Interviewer: The target is small ribosomal subunit protein bS20 from Planctomycetota, and the sequence shown may be one domain of it: MAHSLSANKRIRQNAKRRLRNRLQKKNVKLHIRKVEELLVKKDATAAATAIRDAQRTLDRMGVKKALHPNTVARRKSRMARRLNAVMKAASAG
The binder is a nanobody, numbered sequentially along its chain, and the starting design is: EVQLVESGGGVVQPGGSLRLSCVASRIIDRNTLMAWYRQTPGNQRDWLATIQDKSFILYADSVKGRFTVSRDNAKNTVYLQMNSLRPEDTALYYCRDGNAKYWGQGTLVTVSS

Folding the sequences together gives this model.
Amino acid sequence: MAHSLSANKRIRQNAKRRLRNRLQKKNVKLHIRKVEELLVKKDATAAATAIRDAQRTLDRMGVKKALHPNTVARRKSRMARRLNAVMKAASAG
Amino acid sequence: EVQLVESGGGVVQPGGSLRLSCVASRIIDRNTLMAWYRQTPGNQRDWLATIQDKSFILYADSVKGRFTVSRDNAKNTVYLQMNSLRPEDTALYYCRDGNAKYWGQGTLVTVSS
Repeated sequence: MAHSLSANKRIRQNAKRRLRNRLQKKNVKLHIRKVEELLVKKDATAAATAIRDAQRTLDRMGVKKALHPNTVARRKSRMARRLNAVMKAASAG
Repeated sequence: EVQLVESGGGVVQPGGSLRLSCVASRIIDRNTLMAWYRQTPGNQRDWLATIQDKSFILYADSVKGRFTVSRDNAKNTVYLQMNSLRPEDTALYYCRDGNAKYWGQGTLVTVSS
């Protein structure tokens, strides 16, 4: 009997937290997609700005433990490698 | 186009340190991306580090924690501080900006006992 009131509060709090986490993960995906678009266009300066924003978002997700630290590190490393590959290829041209 | 000249290479023992310099022929815009690469014989140039400003610095995993990139805009110079050097760090080191049309001669780093 007494558990139902406490359990109902926890259900509502958990649902609110899950929605917040889902929106934050969607935001990370949008930042990464923007980076990818700019890398395809070979706009290194704009891509660097987008990577800066994506890194801030990824680091926040890591601090909140919404993403595993290895996942955060891997995504940051991939973006860095792709940016510098674009810079390297531009000089070949 | 800015011309960039690398220097500071030499022979060091494993565990040693070197600081490389990349001096520009004219003032570098403070928002220009500057990067370091290295090359061993028979291989492509590998990316090491990129800097735009103190708030945007990127490192390749192979050098993270051992190498530090910095820039001094007043001197038109980008630095690569290399610590805890290993024999596999032996290479010809290059710097560049995002607008460079060609590679310079580089500076040779040899890590051997």
Nobody has measured binding here; the structures and the effects of every replacement come from a structure prediction model. The first design carries A35L and K101R together. What happens?

Designer: Predicted affinity is lower, so the starting design remains the running best. A35 sits in CDR1 and lightly touches the target's N84 and M87. K101, in CDR3, grazes the target's S91. With both replacements in place, the model finds no placement it trusts, so there are no new contacts to read. Leucine is much bulkier than alanine and may crowd its surroundings, while K101R keeps the positive charge. Still, this design can't separate the two.

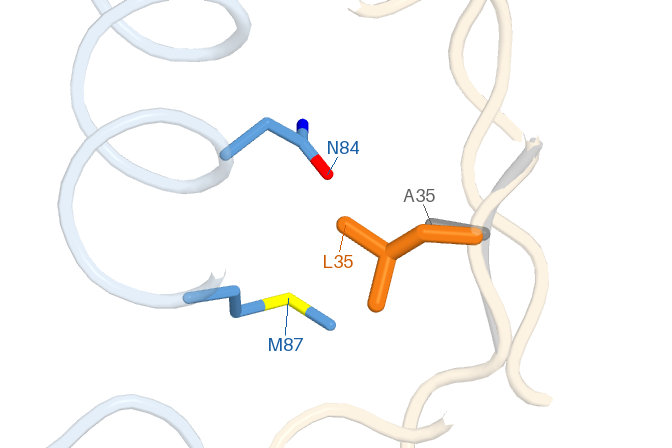
The A35L replacement near the target's N84 and M87, with the old side chain in gray, the new one in orange and the target's residues in blue. Only one of the repeated predictions is pictured each time, with dashes for its possible hydrogen bonds; some don't hold up in repeat predictions, and the text doesn't count them.

Interviewer: The next design changes K101 alone, to threonine: K101T. Does losing the charge matter?

Designer: Predicted affinity is about the same, and the replacement isn't carried forward. Lysine is long and positively charged; threonine is short and neutral. Either one only brushes the target's S91. The likely reading is that the lysine's charge has no important partner here.

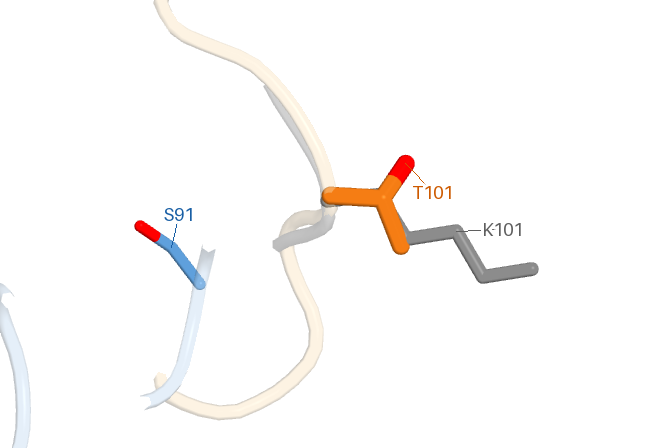
The K101T replacement beside the target's S91.

Interviewer: Now CDR2, with S55R. Serine is small and polar, arginine long and positive. What does the model make of it?

Designer: No real change in predicted affinity, so S55 stays. The serine lightly touches the target's R52, whereas the arginine holds no steady contact with the target. Two positive charges repel, which may be why R55 finds no partner in R52. Elsewhere, the binder's L33 picks up packing against the target's L83, but the overall prediction doesn't move.

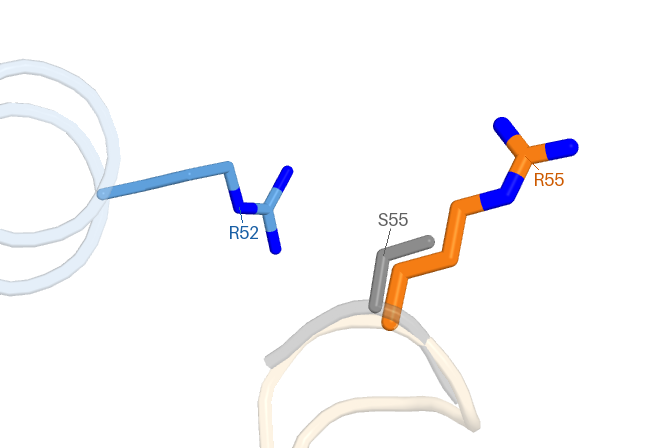
The S55R replacement near the target's R52.

Interviewer: The same position again, this time with S55T, which keeps the hydroxyl and adds a methyl group.

Designer: Predicted affinity holds level here too, and the running best is unchanged. T55 does form a hydrogen bond to the target's R52, where S55 has only a light touch. That gain is not reflected in the outcome. A plausible inference is that one more polar contact at this spot adds little.

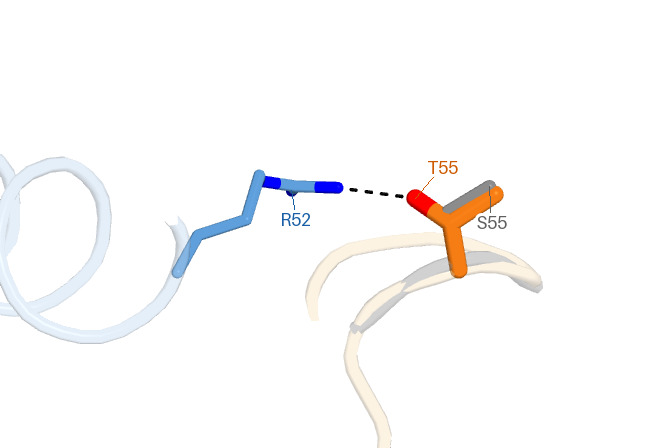
The S55T replacement near the target's R52.

Interviewer: T50I swaps a polar CDR2 side chain for a greasy one. How does it fare?

Designer: Predicted affinity is lower, and T50 is kept. In the running best, T50 hydrogen-bonds to the target's N84. Isoleucine's side chain cannot make that bond and is also larger, so both the lost partner and the extra bulk may count against it. The model gives no dependable pose for the variant, so how I50 would sit is unknown.

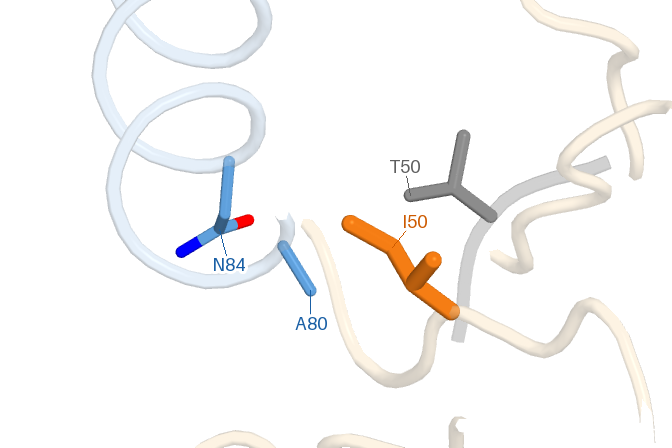
The T50I replacement near the target's A80 and N84.

Interviewer: L33F, in CDR1, exchanges one hydrophobic side chain for a larger, aromatic one. Is bigger better?

Designer: Not in this prediction: affinity comes out lower, and L33 remains. The leucine packs against the target's A44, A48 and M87, a largely nonpolar patch. Phenylalanine is just as greasy, so hydrophobicity alone can't be the issue; its larger, flat ring may simply fit less well. The docking itself becomes uncertain, which leaves that as an inference.

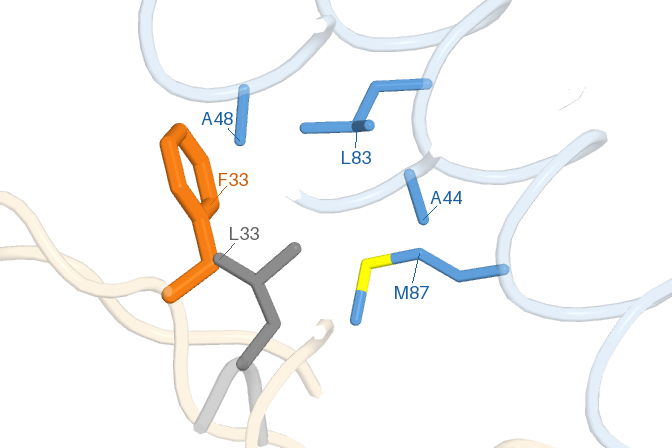
The L33F replacement near the target's A44, A48, L83 and M87.

Interviewer: The next design combines L33Y with R96T. What do a tyrosine in CDR1 and a shorter, uncharged residue in CDR3 do?

Designer: Predicted affinity is lower, and neither replacement is kept. L33 has the packing just described, while R96 lightly touches the target's M87 and S91. Tyrosine brings a bulky ring plus a polar hydroxyl to a mostly nonpolar patch, and threonine gives up arginine's reach and charge. Either could contribute. The variant's pose is too uncertain to say which matters more.

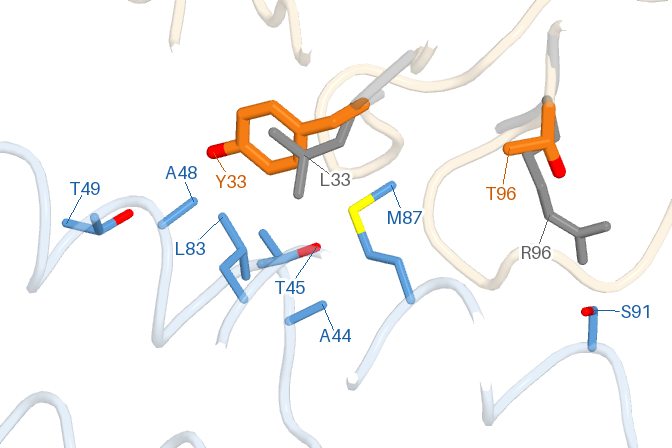
The L33Y and R96T replacements near the target's A44, T45, A48, T49, L83, M87 and S91.

Interviewer: L33F returns, now paired with G98V in CDR3. Can the valine change the picture?

Designer: Predicted affinity is still lower than the running best, so both positions stay as they were. G98 starts with only a light touch on the target's M87. L33F alone also lowers the prediction, so the phenylalanine may well be the burden here. What V98 does by itself isn't shown, and once more the model can't place the binder reliably.

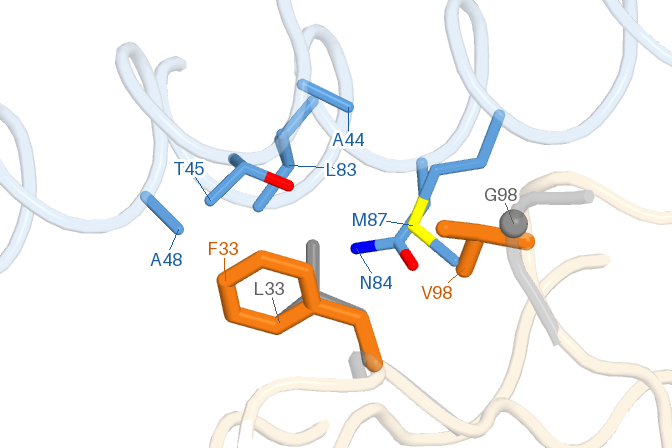
The L33F and G98V replacements near the target's A44, T45, A48, L83, N84 and M87.

Interviewer: G98V appears again, this time with T32I in CDR1 and with L33 left alone.

Designer: Predicted affinity is higher, and both replacements carry forward into a new running best. T32 has no steady contact with the target; I32 lightly touches the target's T45. G98 barely meets M87, while V98 packs against it. Valine offers a nonpolar side chain that glycine lacks, which probably suits M87. The two changes arrive together, so the credit can't be divided.

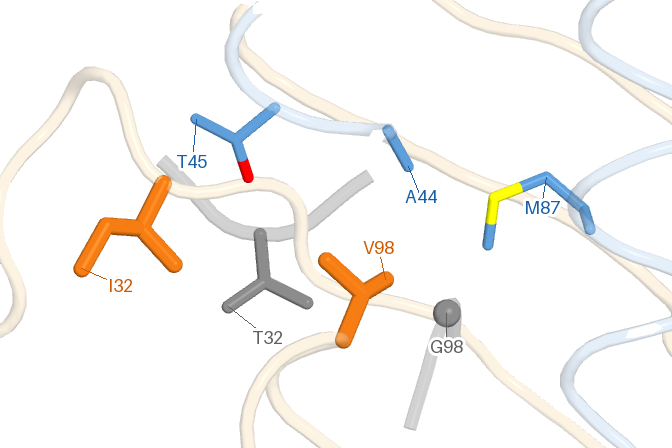
The T32I and G98V replacements near the target's A44, T45 and M87.

Interviewer: On that background, T50Y and F56I come together in CDR2: one side chain grows, the other loses its ring.

Designer: Predicted affinity is much lower, and neither is kept. T50 now only lightly touches the target's M87, but F56 packs across A48, I51, R52 and L83. Isoleucine is smaller and has no aromatic ring, so it probably covers less of that surface. Tyrosine at 50 may add unwelcome bulk. No trustworthy pose emerges, and the two effects remain tangled.

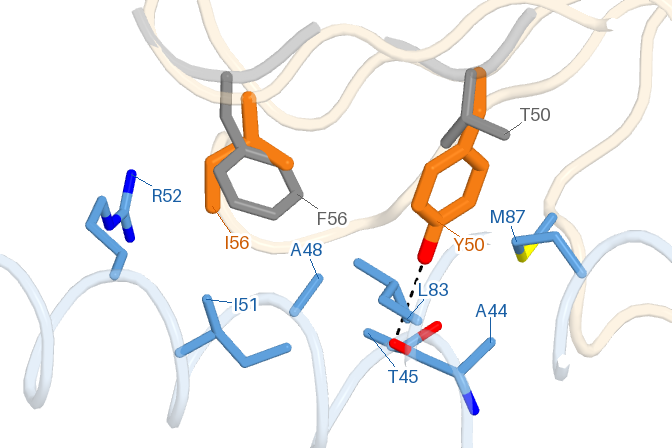
The T50Y and F56I replacements near the target's A44, T45, A48, I51, R52, L83 and M87.

Interviewer: The next design makes L33N and D53L. A greasy residue becomes polar, and a charged one becomes greasy.

Designer: Predicted affinity is much lower, so the running best stands. L33 packs on the target's A44, T45 and A48, and D53, in CDR2, forms a salt bridge with R52. Asparagine is a poor match for nonpolar packing, and leucine has no charge to offer an arginine. Both losses plausibly hurt, though their shares are unknown and the variant has no firm predicted pose.

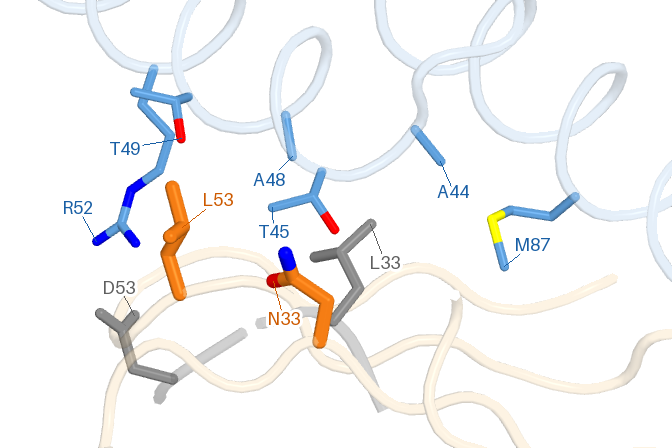
The L33N and D53L replacements near the target's A44, T45, A48, T49, R52 and M87.

Interviewer: A35S and S55G are both small replacements. Do they register?

Designer: They do: predicted affinity is lower, and both are dropped. Yet S35 touches the target's M87 as lightly as A35 does, and G55 brushes R52 much like S55. The binder's Q44 even gains a hydrogen bond to the target's K88, and V98 adds packing on A44. The contacts don't explain the result.

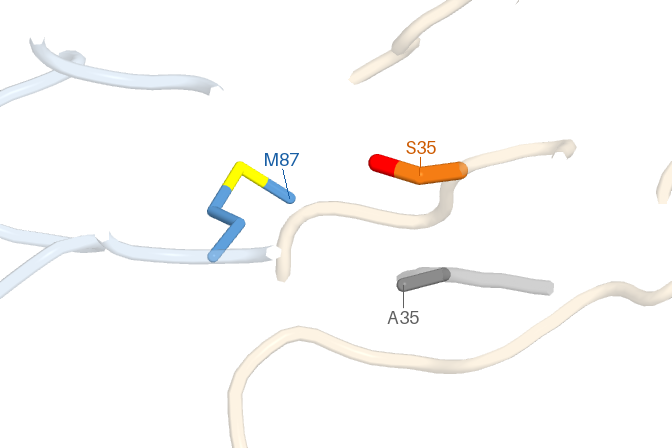
The A35S replacement near the target's M87.

Interviewer: F56Y keeps the ring and adds a hydroxyl, while V98L lengthens a hydrophobic side chain. What about that pair?

Designer: Predicted affinity is lower, leaving F56 and V98 in place. Y56's side chain hydrogen-bonds to the backbone of the target's A48 and still packs on R52 and L83, but packing on I51 is gone. L98 reaches A44 as well as M87, while L33 loses its packing on A44. The added polar group may suit this greasy surface less well, but the pairing prevents a firm verdict.

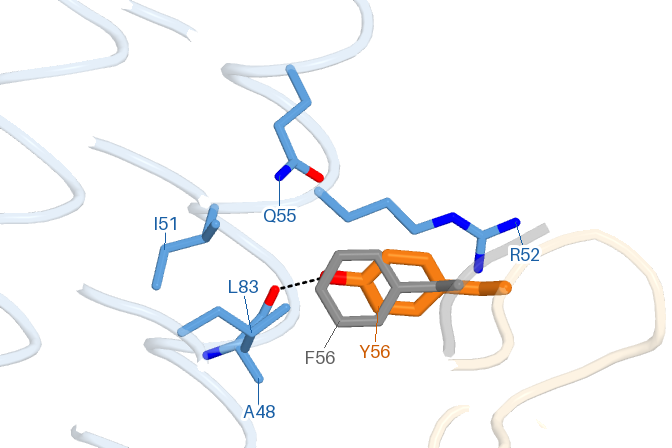
The F56Y replacement near the target's A48, I51, R52, Q55 and L83.

Interviewer: L58F, in CDR2, is a single replacement that enlarges a hydrophobic side chain.

Designer: Predicted affinity is much higher, and F58 joins the running best. L58 packs on the target's L83; F58 packs on A80, L83 and N84. The larger aromatic side chain likely covers more of the target's surface. Because nothing else changes in sequence, the gain belongs to this replacement.

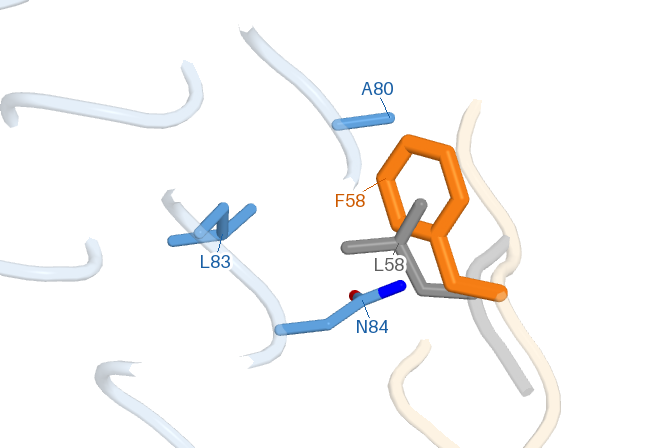
The L58F replacement near the target's A80, L83 and N84.

Interviewer: With F58 in place, L33Y is tried alone. What does the tyrosine do now?

Designer: Predicted affinity is much lower, and L33 stays. The leucine packs on the target's A44, T45, A48 and L83, and its backbone hydrogen-bonds to T45. Y33 instead packs on I51, A80 and L83 and bonds to Q55, as the whole binder shifts. D29 gains salt bridges with the target's R52 and R56, but framework contacts from Y37, R45 and W47 disappear. The bulkier, more polar side chain probably doesn't fit the original arrangement.

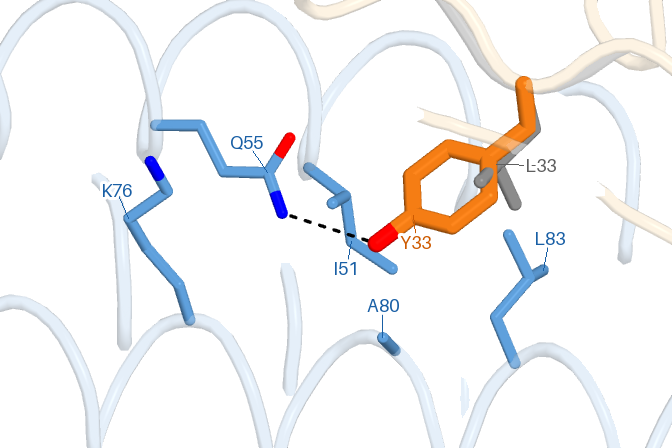
The L33Y replacement near the target's I51, Q55, K76, A80 and L83.

Interviewer: L33R now comes with S55Y. One puts a positive charge in CDR1, the other a large ring in CDR2.

Designer: Predicted affinity is much lower, and neither is retained. L33 occupies the nonpolar patch described above, while S55 only grazes the target's R52. A charged arginine is likely a poor replacement for leucine's packing. S55Y may contribute too, but the model offers no reliable pose to settle it.

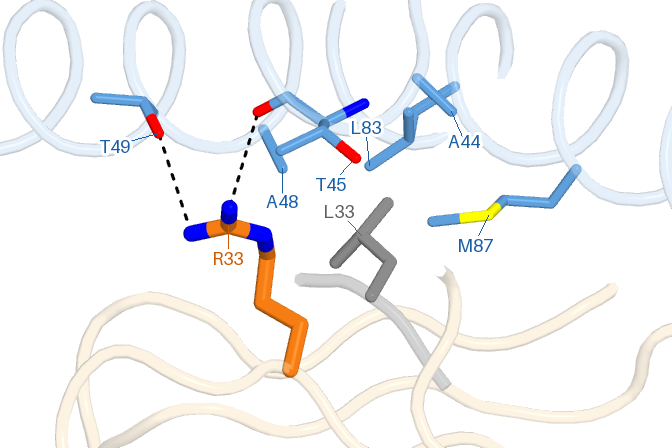
The L33R replacement near the target's A44, T45, A48, T49, L83 and M87.

Interviewer: V98G and A100G put two glycines in CDR3, and the first restores the starting residue at 98. Does that undo anything?

Designer: Predicted affinity is higher, so both are carried forward. V98 packs on the target's A44 and M87, while G98 touches them only lightly; residue 100 has no steady contact either way. Elsewhere, L33 gains packing on M87, Q52 a hydrogen bond to T49, and N99 one to D43, though F58 loses its packing on L83. Glycine is flexible, which may help the loop settle, but the two replacements can't be separated.

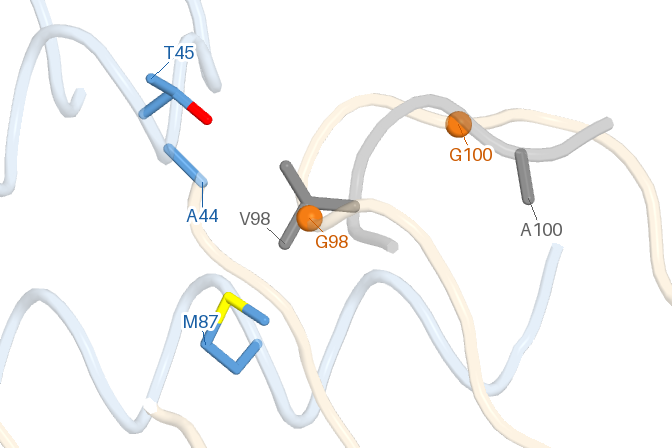
The V98G and A100G replacements near the target's A44, T45 and M87.

Interviewer: Which design finishes as the overall best?

Designer: This last one. It differs from the start by T32I, L58F and A100G, and its predicted affinity is much higher than the starting design's, with a confidently predicted interface. Its sequence is: EVQLVESGGGVVQPGGSLRLSCVASRIIDRNILMAWYRQTPGNQRDWLATIQDKSFIFYADSVKGRFTVSRDNAKNTVYLQMNSLRPEDTALYYCRDGNGKYWGQGTLVTVSS

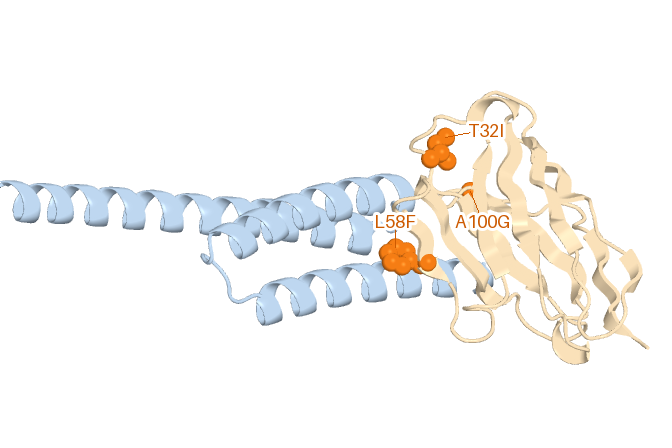
The whole final complex, with the target in pale blue, the binder in pale orange and the side chains that differ from the start as orange spheres.

Interviewer: So what does this target want from a binder?

Designer: The predictions favor a hydrophobic core with polar anchors around it. At 33, leucine suits the patch of A44, T45, A48, L83 and M87; phenylalanine and tyrosine each lower the prediction when tried alone, and asparagine and arginine fare badly in combinations. At 58, phenylalanine is the clearest gain, packing on A80 and N84. At 56, phenylalanine spans A48, I51, R52 and L83, and designs replacing it do worse, always with a second change present.

Around that core, a negative charge at 53 suits R52, though its loss is tested only alongside L33N. Q52 bonds to T49 and R52, and N99 to D43 and the backbone of A44 and T45. R96 bonds to the backbone of A90, while Y37, R45 and W47 add framework contacts; of these, only R96 is ever replaced, and never alone. T50 is best left alone, since isoleucine there lowers the prediction.

Positions 55 and 101 look tolerant of the single replacements tried. Position 98 depends on its company: valine and glycine each appear in an improved design, always beside another change. The main things to avoid are bulk, polarity or charge at 33, and giving up the broad aromatic packing at 56 and 58.